Biochemist: The target is a co-chaperone DjlA N-terminal domain-containing protein from Cytophagales, possibly just one domain of it: MNTRSENSILIKLYYLTASADGRISENEKIFFKAMCEHEEISEDEVESTLPLLMSREEDEVMNECIKDLKTRSKKFQIEAVAWMATIANSDGFMAQEEWQLIYRLYNKEFSLDLSELLLIQKKHMKYCLKFKSMHAA

The starting binder is an antibody Fv: VH: EVKLLESGGGLVQPGGSLKLSCAASGFTFSYFYMNWVRQAPGKGLEWIGEILPVANATNYTPSLKDKFIISRDNAKNTLYLQMIKVRSEDTALYYCVREVLNPQHFDSWGQGTLVTVSA VL: QAVVTQESALTTSPGETVTLTCRSSTGAVDEDHFANWVQEKPDHLFTGLIGGTTYRFPGVPARFSGSLIGDKAALTITGAQTEDEAIYFCALDYDLLWVFGGGTKLTVL

Folding the sequences together gives this model.
């Protein structure tokens, strides 16, 4: 169970990831919804956070996320970057801009274990694909 | 059309080294996980390893980790396999393979390049 | 150290249904193994068929389907055709480590 502050970090990371290549795909939106269900992030939390980000400079939001993440456990940091990678890979691949963002966080900012991150991402991808198939019908 | 073209195979003596290349076209190379897979004569397939779109993020079959270095040059749309201190059991066709993560699968294969390790 | 085991050979006839299996030495195959199926035709022509246990790749004929049957992954060819004569490999993912089976030679007579 994440705190509301941790949920805010995750919503900001979705926004930064999804807007890194200039467009939010439909699959990214579906995966975001699936991951919010998985993390128990309410629609109210999303609606109170996400629209406010659209009026802010992306570098400002990014620096805020890094500062906030530094105060969290290694476990949450890994899970947060795996959250980004899961959403970014919703089409089965991700844009170079999204990879550069993820690399900055896991390698440069936080020195996270890539194998652990990828294993979490892989399990999240399975969850999101199930969610997508249930909601396609 | 996705195309993967391996090159750089040939005859190499035991203990030698060799660097294989795979030229990619028909897709945005820098977005995809890439893999090397080999097939020894009359044998099945063996996964060597993968590389993520970030050049230094690799995973290998553990027993092969010290024998191979996978790298990529996204500006040249090229995947590489450096072979180190080759042995006779490294004689095989070496395939370049694209991976897609939704769901995770090997969707495109090259034709292979043959490496023959012979004294 | 996982070993992936397939039938070495199977024979079928045009129009029949044949099922190839893929067994793991570590226990039951499940959806977290992301079973892949690849077809090899003469002169080392490899074509991906199935990924993620059940996902059929674009352009792959509908007669190919993937599933879990009991403790194994399975590739079913419903209404086999003569051009389906090939070697079929499965691959299982063990926490970022892919392991291929030995391949099944399918003969269609």
């Amino acid at each position: 169970m994440n705190t509301r502050s941790e949920n805010s970090i995750l919503i900001k990371l979705y926004y930064l990831t999804a807007s890194a290549d200039g467009r939010i795909s439909e699959n990214e939106k579906i995966f975001f919804k699936a991951m919010c269900e998985h993390e128990e992030i309410s629609e109210d939390e999303v609606e109170s956070t996400l629209p406010l980000l659209m009026s802010r400079e992306e570098d400002e939001v990014m620096n805020e996320c890094i500062k906030d993440l530094k105060t969290r456990s290694k476990k949450f940091q890994i899970e947060a970057v795996a959250w980004m990678a899961t959403i970014a890979n919703s089409d089965g691949f991700m844009a170079q801009e999204e990879w550069q963002l993820i690399y900055r966080l896991y390698n440069k900012e936080f020195s996270l274990d890539l194998s652990e991150l990828l294993l979490i991402q892989k399990k999240h991808m399975k969850y999101c694909l199930k969610f997508k198939s249930m909601h396609a019908a | 059309e996705v195309k993967l073209l391996e090159s750089g195979g040939g005859l190499v003596q035991p203990g030698g080294s060799l660097k294989l290349s795979c030229a990619a076209s028909g897709f945005t190379f820098s977005y995809f996980y890439m893999n090397w897979v080999r097939q020894a004569p009359g044998k099945g397939l063996e996964w060597i390893g993968e590389i993520l779109p970030v050049a230094n993020a690799t995973n290998y079959t553990p027993s092969l980790k010290d024998k191979f270095i996978i790298s990529r040059d996204n500006a040249k749309n090229t995947l590489y396999l450096q072979m180190i201190k080759v042995r006779s059991e490294d004689t095989a066709l070496y395939y370049c393979v694209r991976e897609v993560l939704n769901p995770q699968h090997f969707d495109s294969w090259g034709q292979g390049t043959l490496v023959t390790v012979s004294a | 150290q996982a070993v992936v085991t397939q039938e070495s050979a199977l024979t079928t006839s045009p129009g029949e249904t044949v099922t190839l299996t893929c067994r793991s030495s570590t226990g039951a195959v499940d959806e977290d193994h992301f079973a892949n199926w690849v077809q090899e035709k003469p002169d080392h022509l490899f074509t991906g068929l199935i990924g993620g246990t059940t996902y059929r790749f674009p352009g792959v004929p509908a007669r190919f389907s993937g599933s879990l049957i009991g403790d194994k992954a399975a590739l079913t060819i419903t209404g086999a055709q003569t051009e389906d004569e090939a070697i079929y490999f499965c691959a299982l993912d063990y926490d970022l480590l892919w392991v291929f089976g030995g391949g099944t030679k399918l003969t269609v007579l």

Where do they meet?

Structural biologist: The heavy chain covers the target's loop around Gly92 and Phe93, plus the helical Trp99 and Tyr103. The light chain faces a helix bearing Leu118, Leu119, Lys122 and Lys126. Binder residues take H: or L: for heavy or light, target residues have no prefix, and numbering is sequential along each chain. All structures and binding effects here are computed, not measured.

Biochemist: What does L:Asp93 to Trp do?

Structural biologist: That variant is expected to be a much weaker binder than its parent, the starting design. The aspartate in CDR-L3 forms a salt bridge with Lys122, and with tryptophan the antibody cannot be placed reliably. The large ring probably crowds the lysine.

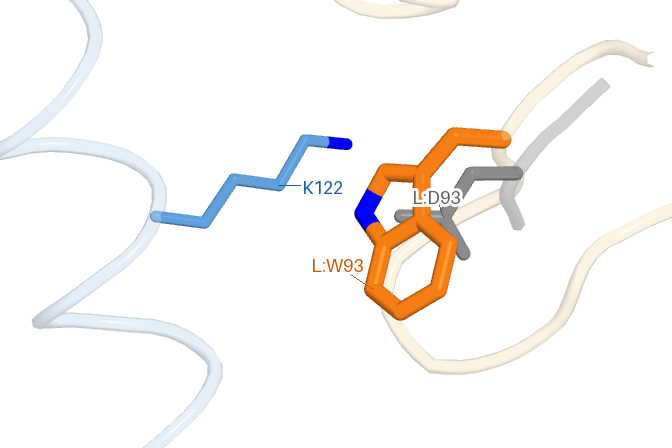
L:Asp93 to Trp beside Lys122, with the old side chain gray, the new one orange and the target blue. Here and below, any dashes link polar atoms that lie close in one sampled model; the description keeps to bonds found in a majority of the models.

Biochemist: And H:Tyr31 to His with H:Pro53 to Ala?

Structural biologist: Together they are predicted to be severely damaging. In the parent, the CDR-H1 tyrosine lies against Phe93, Met94 and Ala95, while the CDR-H2 proline meets Trp99. The variant has no dependable binding geometry, and neither replacement can be blamed separately.

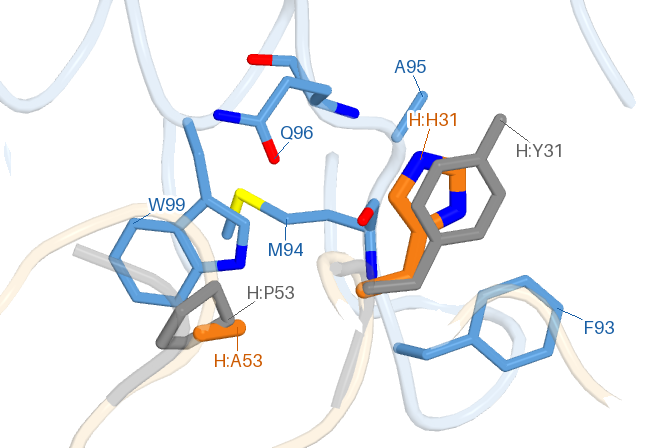
H:Tyr31 to His and H:Pro53 to Ala, overlaid on the parent's pose near Phe93, Met94, Ala95 and Trp99.

Biochemist: What about H:Tyr31 to Arg alone?

Structural biologist: A weaker binder is expected. Arginine reaches the same residues, and L:Phe34 gains contact with Lys126. A flexible, charged side chain may suit this largely nonpolar patch less well than tyrosine.

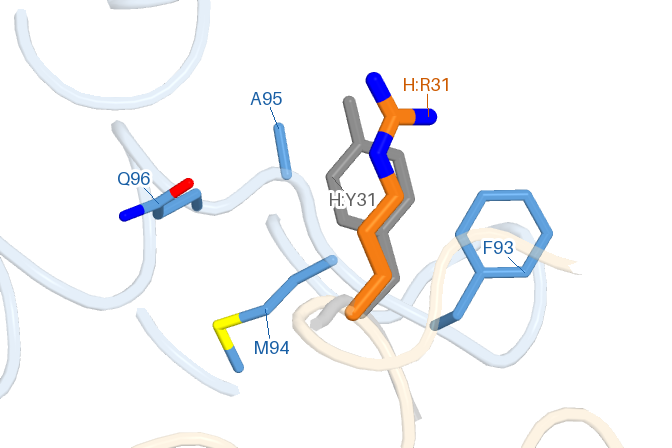
H:Tyr31 to Arg beside Phe93, Met94, Ala95 and Gln96.

Biochemist: And H:Tyr31 to Phe?

Structural biologist: This is predicted to be damaging too. Phenylalanine keeps the tyrosine's partners, adds Gln96 and makes a backbone hydrogen bond with Met94, while L:Phe34 again reaches Lys126. Those contacts don't explain the loss.

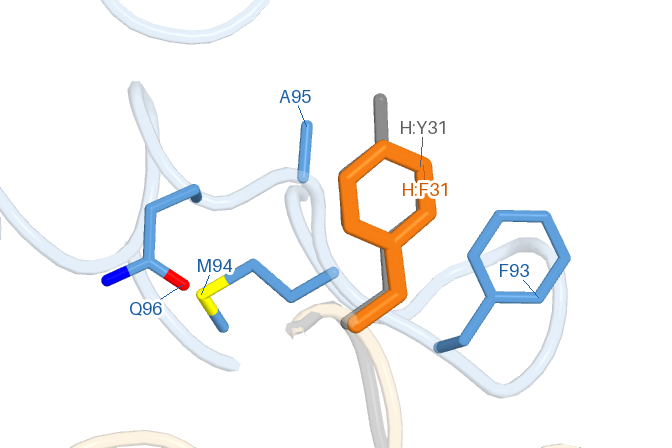
H:Tyr31 to Phe beside Phe93, Met94, Ala95 and Gln96.

Biochemist: How does H:Gln104 to Gly fare?

Structural biologist: It is expected to be a far weaker binder. The CDR-H3 glutamine hydrogen-bonds to Lys122, and with glycine the docking becomes uncertain. Losing the side chain and loosening the loop could both contribute.

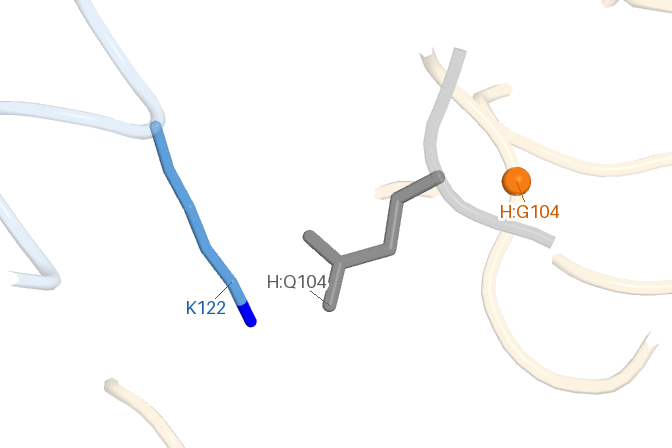
H:Gln104 to Gly near Lys122.

Biochemist: What about L:Asp93 to Tyr?

Structural biologist: The replacement is predicted to be highly damaging. Where aspartate pairs with Lys122, tyrosine yields no trustworthy complex. As with tryptophan, I suspect too much bulk.

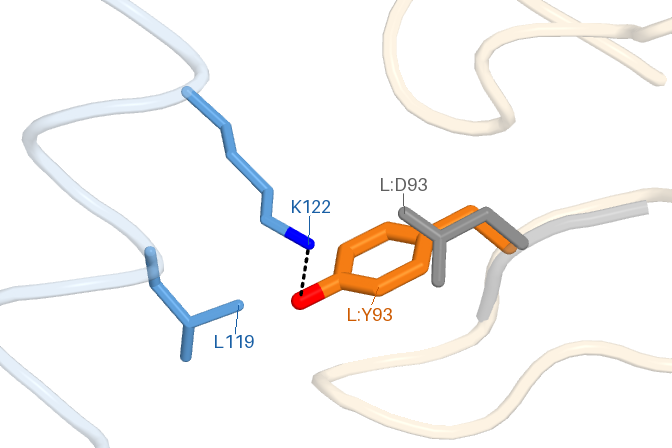
L:Asp93 to Tyr near Leu119 and Lys122.

Biochemist: And L:Asp93 to Ser?

Structural biologist: This variant is expected to be a much stronger binder, and becomes the parent. Serine trades the salt bridge for a hydrogen bond to Lys122. Elsewhere, H:Asn102 gains a hydrogen bond to Asp91's backbone and L:Asp95 a backbone hydrogen bond to Lys122, though H:Val54 loses Tyr103. So the charge is dispensable here, and a small polar group may let neighboring loops settle better.

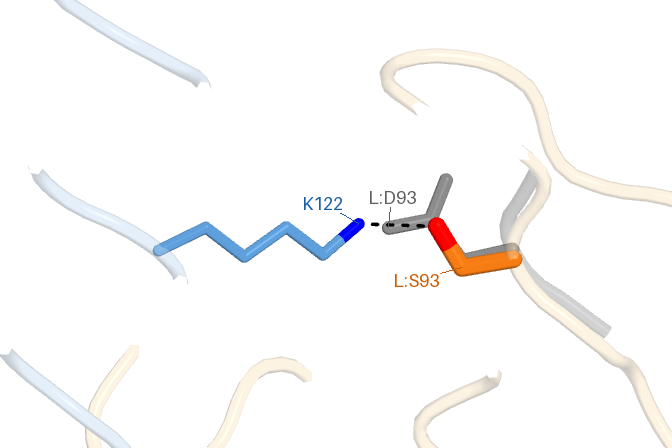
L:Asp93 to Ser beside Lys122.

Biochemist: What follows from H:Ser30 to Asp, L:Glu31 to Asp and L:Tyr55 to Asp together?

Structural biologist: The set is predicted to be advantageous, and all three join the parent. H:Asp30 rests against Gln96, which serine only grazes, and H:Tyr33 picks up contact with Trp99. L:Asp31 merely brushes Lys126, as the glutamate does, and L:55 in CDR-L2 has no lasting target contact either way. The visible gains lie in CDR-H1, but no single replacement can take the credit.

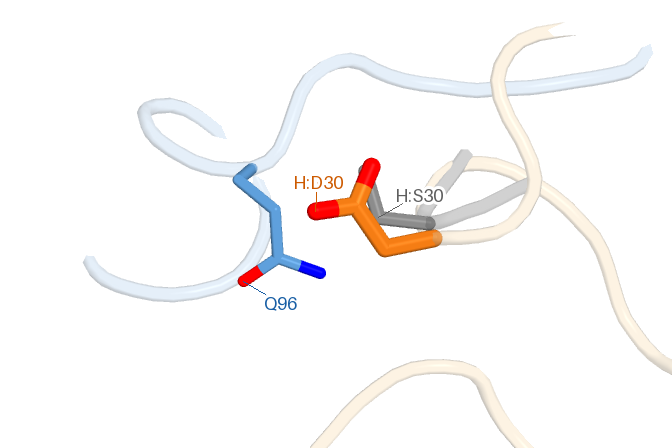
H:Ser30 to Asp beside Gln96.

Biochemist: How about L:Leu96 to Phe?

Structural biologist: A much weaker binder is expected. This CDR-L3 leucine nestles against Ser115, Leu118 and Leu119, whereas phenylalanine leaves the binding mode unresolved. A rigid ring may not fit where the branched chain does.

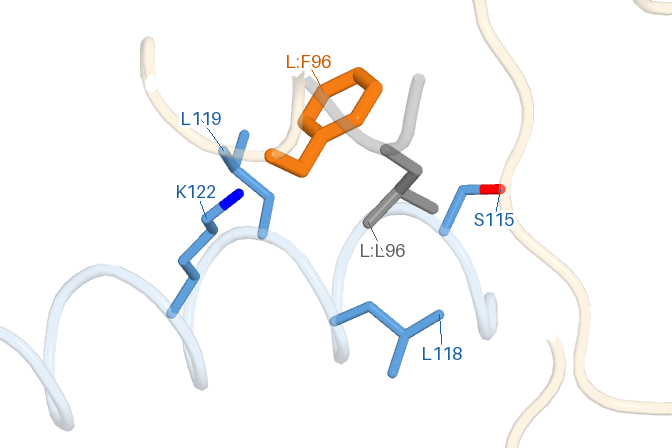
L:Leu96 to Phe near Ser115, Leu118, Leu119 and Lys122.

Biochemist: And H:Tyr31 to Asn with H:Tyr33 to Trp?

Structural biologist: That pair is predicted to be damaging. Asparagine keeps Phe93 and Met94 but loses Ala95, and the ring at H:33 switches from Trp99 to Leu118. H:Gln104 picks up a hydrogen bond to Lys122, absent in the current parent. Thinner coverage of Ala95 and Trp99 may outweigh it, though either replacement could be responsible.

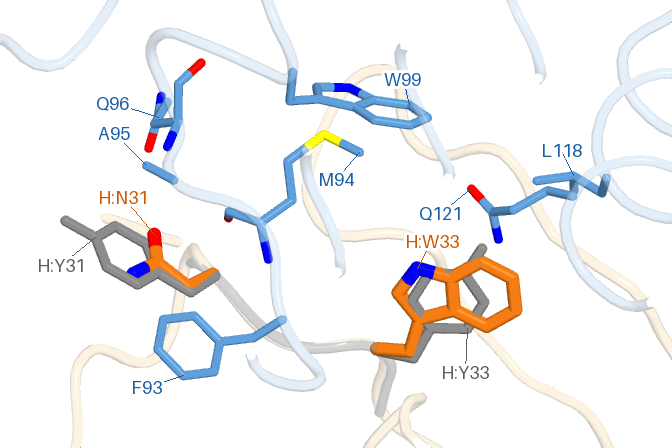
H:Tyr31 to Asn and H:Tyr33 to Trp, with Phe93, Met94, Ala95, Trp99 and Leu118.

Biochemist: What about H:Val100 to Gly, L:Asp32 to Val and L:Asp95 to Gly?

Structural biologist: The combination is expected to bind far more weakly. In the parent, H:Val100 touches Gly92, L:Asp32 forms salt bridges with Lys123 and Lys126, and L:Asp95 meets Leu119 and Lys122. No convincing arrangement emerges for the variant. Removing acids beside these lysines could hurt, as could the glycines' flexibility.

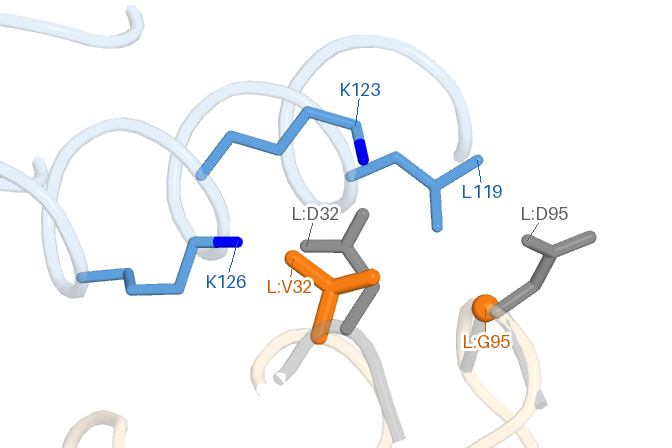
L:Asp32 to Val and L:Asp95 to Gly, overlaid on the parent's pose near Leu119, Lys123 and Lys126.

Biochemist: And H:Asn102 to Tyr?

Structural biologist: It is predicted to be very damaging. This CDR-H3 asparagine hydrogen-bonds to the backbone of Ser90 and Asp91 and touches Gly92 and Leu129. With tyrosine the complex is poorly defined, perhaps because the ring cannot reproduce that close polar fit.

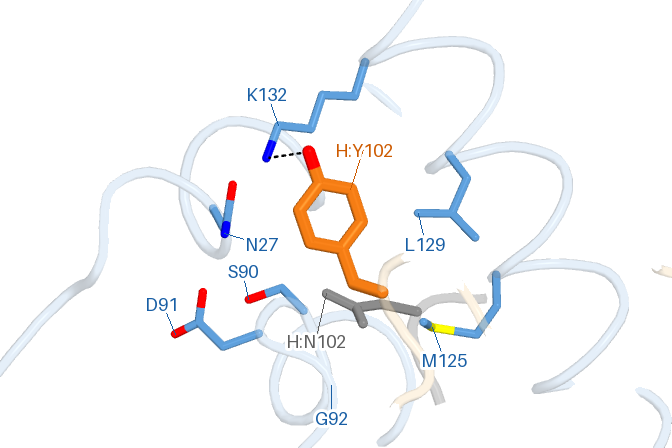
H:Asn102 to Tyr among Ser90, Asp91, Gly92, Met125 and Leu129.

Biochemist: What does H:Ala55 to Val do?

Structural biologist: Valine is predicted to be tolerated, with essentially no change, so the parent keeps alanine. This CDR-H2 position extends its reach from Tyr103 to Trp99 and Tyr106 as well, and hydrogen bonds appear from H:Tyr31 to Met94 and H:Gln104 to Lys122. However, H:Tyr33 loses Trp99 and H:Asn102 loses Leu129, so the changes may cancel.

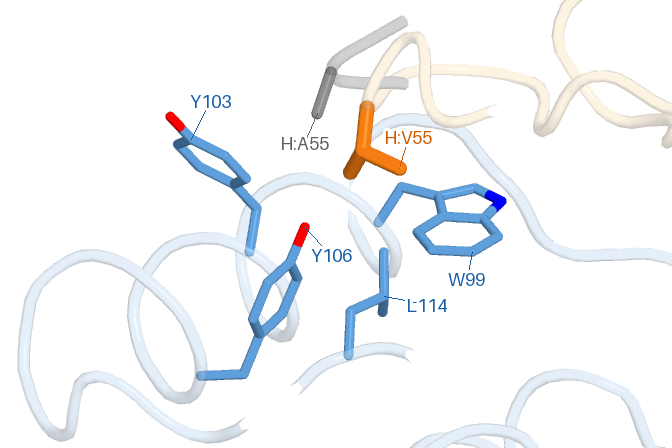
H:Ala55 to Val near Trp99, Tyr103, Tyr106 and Leu114.

Biochemist: And H:Pro53 to Ser?

Structural biologist: That is expected to give a much weaker binder. Proline leans on Trp99, while serine holds no consistent contact. The antibody shifts, separating H:Asp30 from Gln96, H:Tyr33 from Trp99 and H:Ala55 from Tyr103. Proline probably supplies both a nonpolar surface and the loop's shape.

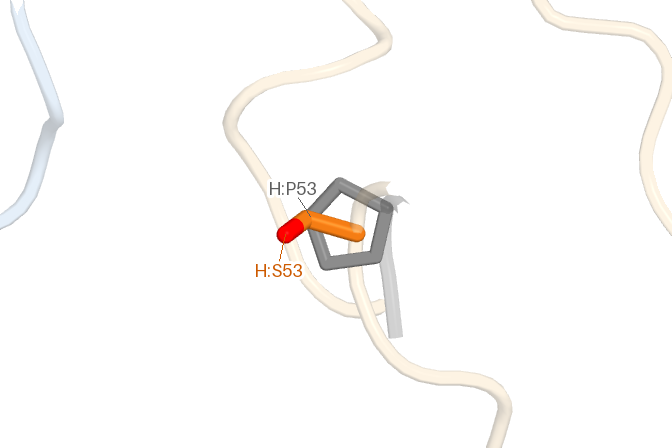
H:Pro53 to Ser, with the parent overlaid on the variant's pose and no target residue near enough to draw.

Biochemist: How about H:Asn59 to Phe with L:Phe34 to Trp?

Structural biologist: The pair is predicted to be advantageous, and both are kept. In CDR-H2, phenylalanine sits against Leu118, which asparagine hardly reaches. In CDR-L1, tryptophan retains Lys122 and Lys126 and adds Met125 and Leu129, although H:Asn102 gives up Leu129 and its hydrogen bond to Asp91. Covering more nonpolar surface plausibly helps, but the replacements' separate shares are unknown.

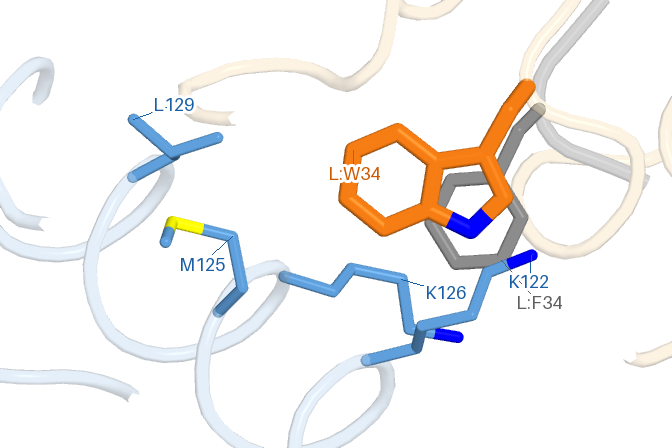
L:Phe34 to Trp beside Lys122, Met125, Lys126 and Leu129.

Biochemist: Which design is best overall?

Structural biologist: That last variant, which is expected to be a much stronger binder than the start. It carries H:Asp30, H:Phe59, L:Asp31, L:Trp34, L:Asp55 and L:Ser93: VH: EVKLLESGGGLVQPGGSLKLSCAASGFTFDYFYMNWVRQAPGKGLEWIGEILPVANATFYTPSLKDKFIISRDNAKNTLYLQMIKVRSEDTALYYCVREVLNPQHFDSWGQGTLVTVSA VL: QAVVTQESALTTSPGETVTLTCRSSTGAVDDDHWANWVQEKPDHLFTGLIGGTTDRFPGVPARFSGSLIGDKAALTITGAQTEDEAIYFCALSYDLLWVFGGGTKLTVL

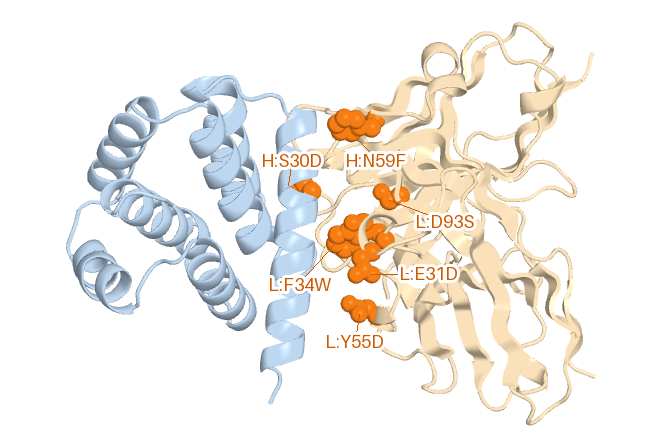
The whole final complex, with the target pale blue, the binder pale orange and side chains that differ from the start as orange spheres.

Biochemist: So what does this target want from a binder?

Structural biologist: Around Phe93 and Trp99, the predictions favor keeping the rings of H:Tyr31 and H:Pro53, with H:Tyr33 alongside. In CDR-H3, they favor the amides of H:Asn102 and H:Gln104, with H:Asn102 and H:Leu101 hydrogen-bonding to the target loop's backbone. Along the helix, they favor small, polar L:Ser93 at Lys122 and aliphatic L:Leu96 at Leu118 and Leu119. Aromatic H:Phe59 and L:Trp34, and acidic L:Asp32 facing Lys126, also look suitable, though that evidence comes from combined replacements.

The predictions argue against aromatic bulk at L:93, L:96 and H:102, glycine at H:104, and replacing H:Tyr31 or H:Pro53. Extra contacts alone do not ensure better predicted binding.